Design review: a helical minibinder against a Caulobacteraceae DUF4826 protein

This site asks a binder to satisfy charged and oily surfaces at once. Acidic side chains surround aromatic and aliphatic patches, so a small helical protein has to cover the nonpolar surface without stranding the charges beside it. The target is a DUF4826 domain-containing protein from Caulobacteraceae, possibly just one domain of it.

Target sequence: MTDQDEEAWCDARRSEVVEYLDRASLHHGEIGEWPAWHIAPYVSLWAIESVIAPGSVGWWALCGDLPTDYCAANDCRSPREAVAKIARTWLKSVAETAPDDTTLQGLGLDASLGPMLTSRANALLDWERDPAIWAEDR

Starting binder, 83 residues: EEEEEEDDEGGLTRRQARRYLGGADGRTPAARARRAERRVKSEAYIQKYDALLAILIPLIAELRATSPDFTPEQEAALWALLR

The two are predicted to dock like this:
Amino acid sequence: MTDQDEEAWCDARRSEVVEYLDRASLHHGEIGEWPAWHIAPYVSLWAIESVIAPGSVGWWALCGDLPTDYCAANDCRSPREAVAKIARTWLKSVAETAPDDTTLQGLGLDASLGPMLTSRANALLDWERDPAIWAEDR
Amino acid sequence: EEEEEEDDEGGLTRRQARRYLGGADGRTPAARARRAERRVKSEAYIQKYDALLAILIPLIAELRATSPDFTPEQEAALWALLR
Repeated sequence: MTDQDEEAWCDARRSEVVEYLDRASLHHGEIGEWPAWHIAPYVSLWAIESVIAPGSVGWWALCGDLPTDYCAANDCRSPREAVAKIARTWLKSVAETAPDDTTLQGLGLDASLGPMLTSRANALLDWERDPAIWAEDR
Repeated sequence: EEEEEEDDEGGLTRRQARRYLGGADGRTPAARARRAERRVKSEAYIQKYDALLAILIPLIAELRATSPDFTPEQEAALWALLR
């Protein structure tokens, strides 16, 4: 993947986040200009500014080769924590098997794709548990 | 932490929030190189689950279509391989 390909991929994911949050009717501030964390072409995580507290992160949005979703930032202080929270929420939703649960509908998946959601949630948790994925050079 | 910014107990510092919202650090050659290294390992995690799905989806569809004795409990046991 070239730098140009990475830029184009990230731009496309940001556009998907914008459209998704519009459909979800989330009241939000600025969406980060670049992913707070990503591994193109698989996953990106976006910081989203709070409307009430400008300059602070109000939400995290996940987008990539997986369903788009978001979570509140009040109990997630990093992209790593946000990835884990979203993945666990997906597993809980699938395990509850509620046919009218809007969580699967909000992800853009029908109920027949529950195994795909489980697969992506477990991949995210494998990533989250691996310190090498999150090591910072600085 | 690099600075003596105000710390918000239980939340992000203002400096951390600016970094995540701005994202400029993610476009450096060093950051791109780190992601390239991490991509190889991340591919392995995704490929594992995609390989399981490629087997399980058609297998379970065939079992539902051809085996009247195939139960929802048996199906759930097969899907549990994704864990």

All structures and binding effects here are computed, and none is measured. Each mutant is built from the current lead, initially the starting binder, and compared with it. Mutations always refer to the binder.

With Arg27→Glu and Arg35→Ala, predicted binding comes out weaker. Loop residue Arg27 forms a salt bridge with target Glu7, while Arg35, in the second helix, pairs with target Glu6 and hydrogen-bonds to target His38. The replacements keep none of these bonds. Removing positive charge beside an acidic patch probably explains the loss.

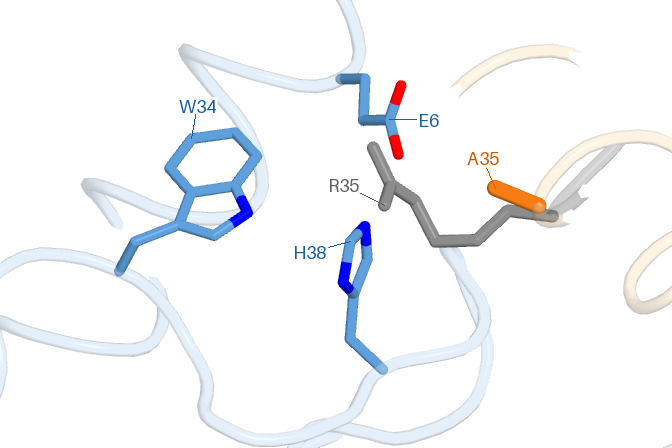
Arg35→Ala near target Glu6, Trp34 and His38, with the old side chain gray, the new one orange and target residues blue. Each close-up shows one of several predicted models, with close polar atoms joined by dashes; the text follows the consensus of the predictions, so the two can differ.

By the calculation, Arg32→Asn with Tyr49→His appears to compromise binding. In the second helix, Asn32 trades salt bridges to target Asp3, Glu6 and Glu7 for a hydrogen bond to Asp3. Farther along, His49 still hydrogen-bonds to target Asp126 but no longer reaches Ser119. Either reduction could be responsible.

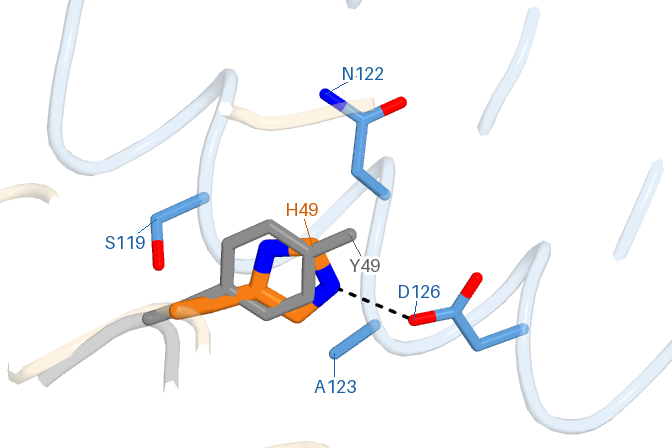
Tyr49→His near target Ser119, Asn122, Ala123 and Asp126.

After Arg32→Glu and Arg38→Lys, the binder is predicted to bind more loosely. Glu32 puts a negative charge beside target Asp3. Lys38 finds a salt bridge with target Glu136 but gives up arginine's hydrogen bonds to the backbone of target Ile133 and Ala135. Repulsion and lost anchoring are both plausible costs.

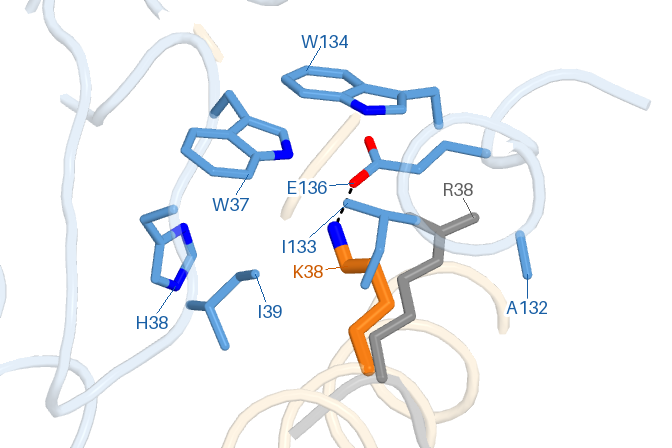
Arg38→Lys near target Ala132, Ile133, Trp134 and Glu136.

The modelled interaction suffers in the mutant carrying Arg35→Phe and Tyr49→Leu. Phe35 rests against target His38 but can neither hydrogen-bond to it nor pair with Glu6. Leu49 only grazes target Ser119 and Ala123. Nonpolar side chains seem a poor exchange for the polar contacts they displace.

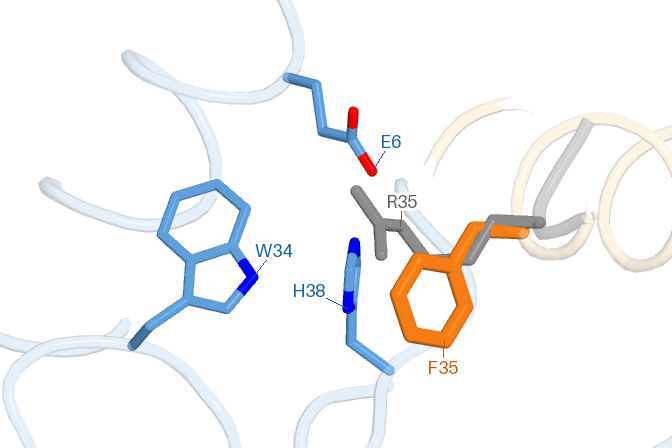
Arg35→Phe near target Glu6, Trp34 and His38.

The mutant with Asp50→Ile and Leu82→Gln is predicted to bind far less strongly. In the current lead, Asp50 pairs with target Arg120, and Leu82, in the third helix, lies against target Pro115 and Thr118. The mutant cannot be placed reliably on the target, so its contacts offer no explanation.

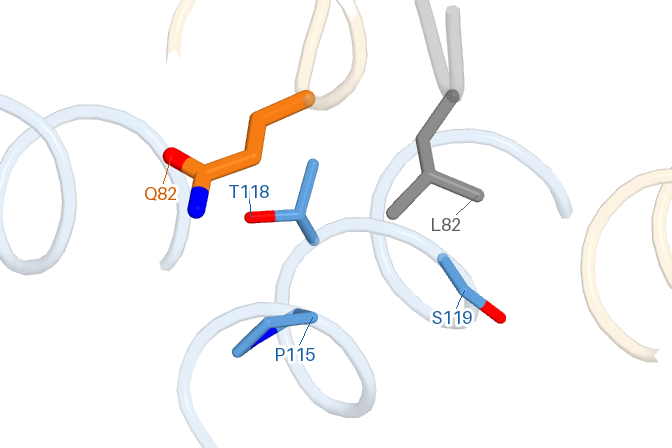
Leu82→Gln near target Pro115, Thr118 and Ser119, with the mutant overlaid on the earlier design's pose.

Little effect on affinity is expected from Leu21→Met with Gly23→Asn. In the first helix, Met21 keeps the backbone hydrogen bond to target Glu33 and the packing against target Ala47, Ile48 and Glu49, exchanging Val57 for Glu30, Ile31 and Gly32. Loop residue Asn23 makes no lasting contact. Neither mutation is kept.

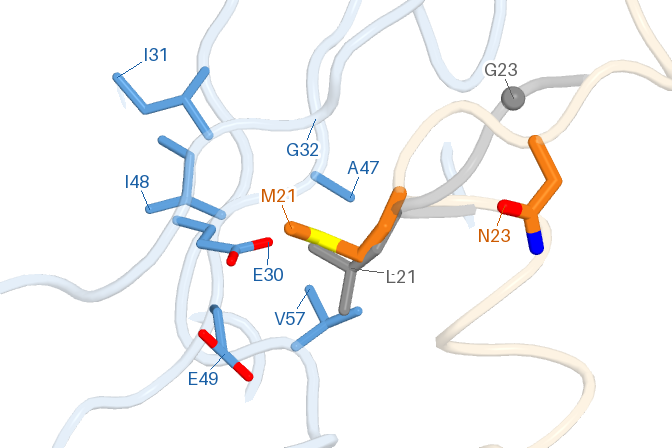
Leu21→Met and Gly23→Asn with target Glu30, Ala47, Ile48, Glu49 and Val57.

With Arg27→Tyr and Tyr49→Phe, computed binding comes out far weaker. Tyr27 still lies against target Trp34 but loses the salt bridge to Glu7. Phe49 preserves most of tyrosine's packing but lacks the hydroxyl that bonds to target Asp126. Two acidic groups lose a partner, which may account for the drop.

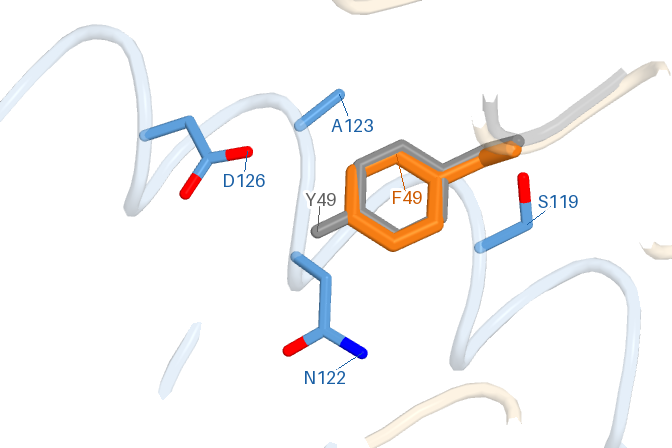
Tyr49→Phe near target Ser119, Asn122, Ala123 and Asp126.

In the model, Arg32→Tyr with Ala33→Arg appears to boost binding. Tyr32 lays its ring against target Asp3 and Glu6, giving up the salt bridges, and Arg33, like the alanine before it, has no steady contact. Elsewhere, binder Tyr45 gains packing against target Asp130 and Ile133. Ring packing or the relocated positive charge might help, but the two are not separated. Both mutations carry forward in the new lead.

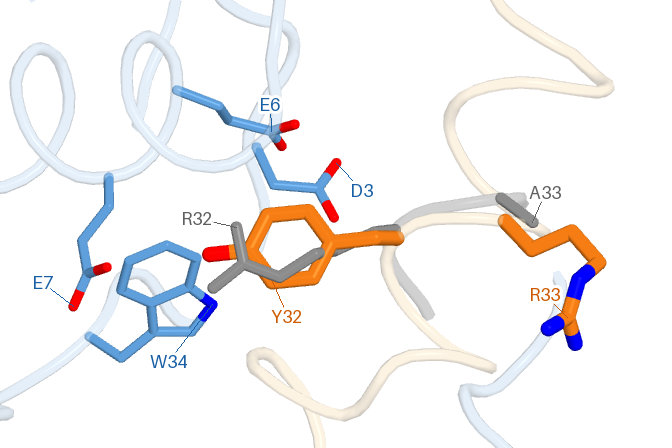
Arg32→Tyr and Ala33→Arg with target Asp3, Glu6, Glu7 and Trp34.

After Tyr32→His and Glu43→Asp, the binder is expected to bind far more loosely. His32 keeps the packing and adds hydrogen bonds to target Glu6 and Glu7, while Asp43 touches and hydrogen-bonds to target Tyr42. These local contacts do not explain the drop, although binder Tyr45 does lose its packing against target Asp130 and Ile133.

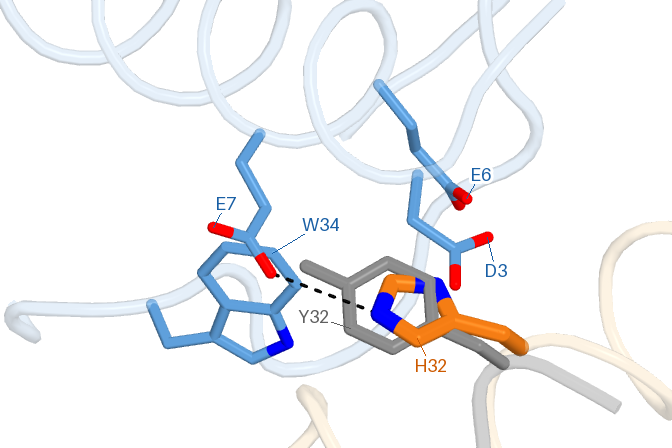
Tyr32→His near target Asp3, Glu6, Glu7 and Trp34.

The predicted interaction suffers with Lys48→Ser and Leu82→Ala. Ser48, in the second helix, cannot replace lysine's salt bridge to target Asp126. Ala82 loses both the packing against target Pro115 and the backbone hydrogen bond to Asn122. Both side chains may simply be too short.

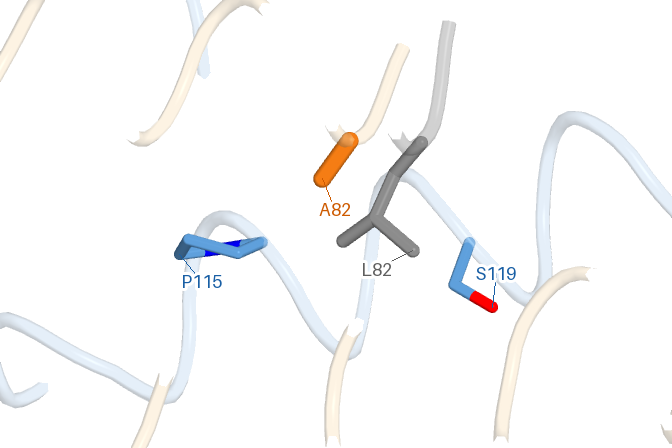
Leu82→Ala near target Pro115 and Ser119.

The mutant with Arg34→Asp and Leu82→Ile is computed to bind less strongly. Arg34 only brushes target Glu136, and Asp34 makes no steady contact but brings negative charge to an acidic neighborhood. Ile82 keeps the backbone bond to target Asn122 while shifting from Pro115 to Ser119. Charge or shape could be at fault.

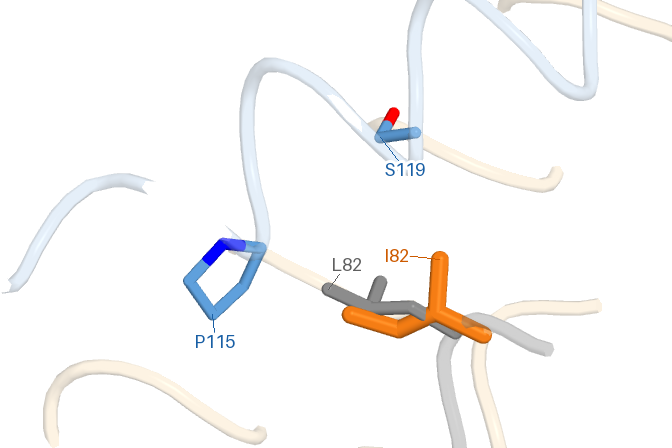
Leu82→Ile near target Pro115 and Ser119.

The expected effect on affinity of Tyr49→Ile with Asp50→Trp is strongly detrimental. The mutations remove the groups that bond to target Asp126 and Arg120, and no dependable binding arrangement emerges. Both mutants that replace Asp50 with a nonpolar residue end this way, suggesting that its salt bridge matters, though neither changes it alone.

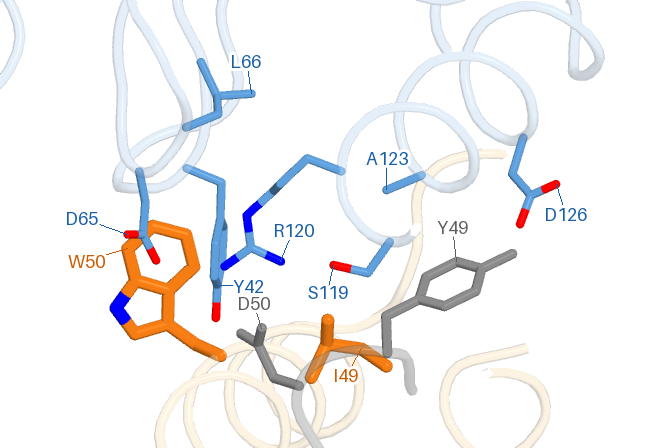
Tyr49→Ile and Asp50→Trp near target Asp65, Ser119, Arg120 and Asp126, with the mutant overlaid on the earlier design's pose.

With Arg27→Trp and Lys48→Gln, predicted binding comes out far weaker. Arg27 touches only target Trp34 in the current lead, whereas Trp27 also spreads over Glu6, Glu7, Cys10 and His38. Gln48 loses the salt bridge to target Asp126. The broader packing apparently cannot offset removing two positive charges opposite acidic surfaces.

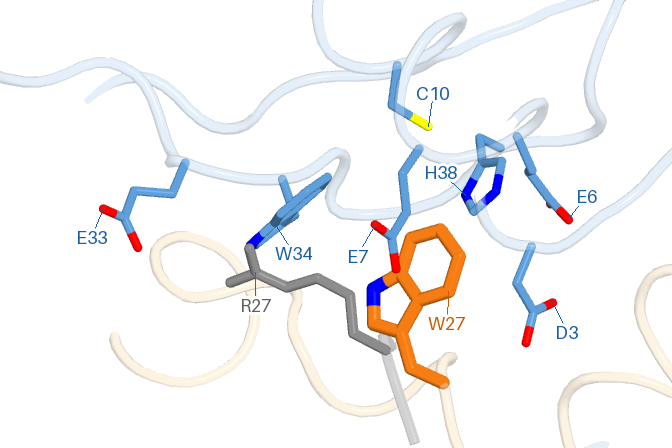
Arg27→Trp near target Glu6, Glu7, Cys10, Trp34 and His38.

By the calculation, Leu12→Phe with Tyr49→Met appears to compromise binding. Phe12, in the first helix, keeps leucine's contacts with target Val57, Trp60 and Arg77 and adds Ala73. Met49 scarcely reaches target Ser119 and makes no hydrogen bond. The contacts point toward position 49, without clearing Phe12.

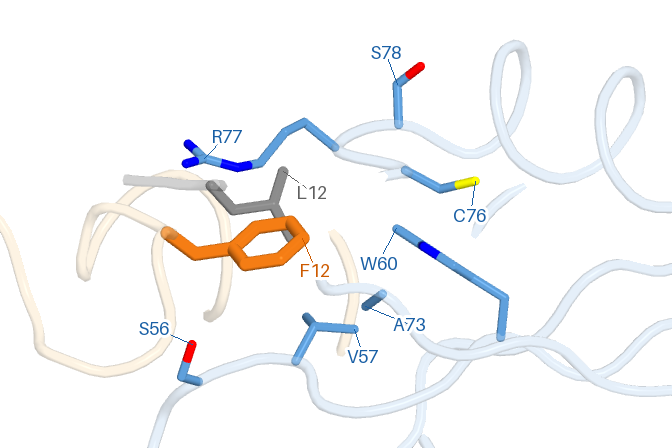
Leu12→Phe near target Val57, Trp60, Ala73 and Arg77.

After Leu21→Ile and Arg34→Gln, the binder is expected to bind about as before. Ile21 keeps target Glu49 and Val57, and exchanges Ala47 and Ile48 for Glu30 and a backbone bond to Glu33. Gln34 skims target Ala135, Glu136 and Asp137. Both positions seem tolerant of these replacements, and the current lead stays.

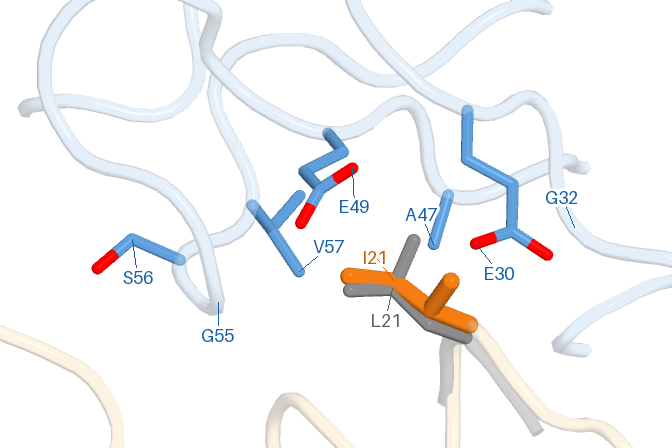
Leu21→Ile near target Glu30, Ala47, Glu49 and Val57.

The modelled interaction benefits from Ser42→Ile with Tyr49→Glu. In the second helix, Ser42 touches target Ile39 and makes a backbone hydrogen bond to Trp127; Ile42 instead nestles among target Ile39, Tyr42, Trp127 and Ile133. Glu49 gives up tyrosine's packing and its bond to target Asp126 for a hydrogen bond to Ser119. Filling the hydrophobic pocket is the likelier source of the gain, but neither mutation is isolated. Both are kept.

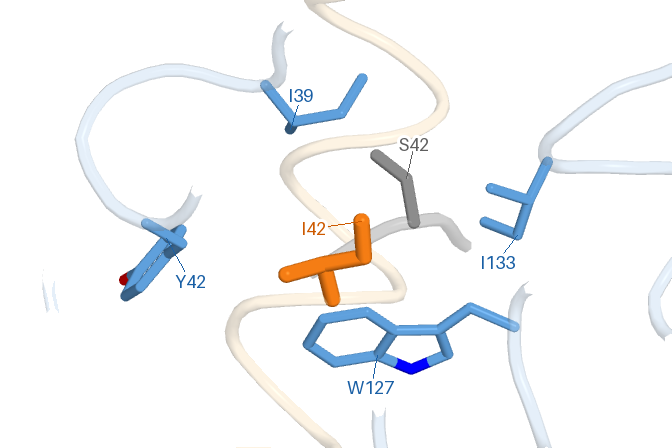
Ser42→Ile among target Ile39, Tyr42, Trp127 and Ile133.

This last mutant is the best design overall. It carries Arg32→Tyr, Ala33→Arg, Ser42→Ile and Tyr49→Glu, has a confidently modelled interface, and is predicted to bind far better than the starting binder.

Final binder: EEEEEEDDEGGLTRRQARRYLGGADGRTPAAYRRRAERRVKIEAYIQKEDALLAILIPLIAELRATSPDFTPEQEAALWALLR

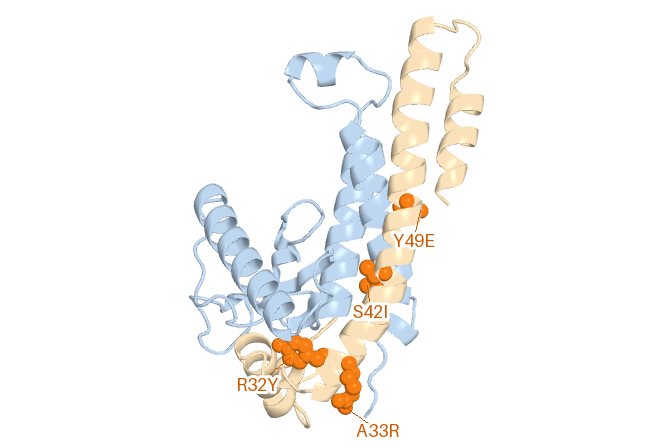
The final complex, with the target pale blue, the binder pale orange and side chains that differ from the start as orange spheres.

Since every mutant changes two residues, preferences at single positions remain inferences. The predictions favor a second helix with a nonpolar center: binder Ile42, Tyr45 and Ile46 together cover target Ile39, Tyr42, Trp127 and Ile133. On the first helix, binder Tyr20 lies against target Trp60, and position 21 accepts leucine, methionine or isoleucine.

Around that center, the predictions favor keeping binder Arg27 and Arg35 opposite target Glu7 and Glu6, Arg38 against the target backbone near Ile133, and Asp50 paired with target Arg120. Lys48 and Leu82 also look worth keeping, although neither is a prominent contact in the final model. Binder position 32 does best as tyrosine, alongside Arg33, and position 49 as glutamate, alongside Ile42.

They disfavor acidic residues at binder positions 27, 32 and 34, nonpolar replacements at 35, 49 and 50, and trading a well-placed charge for bulk simply because it touches more of the target.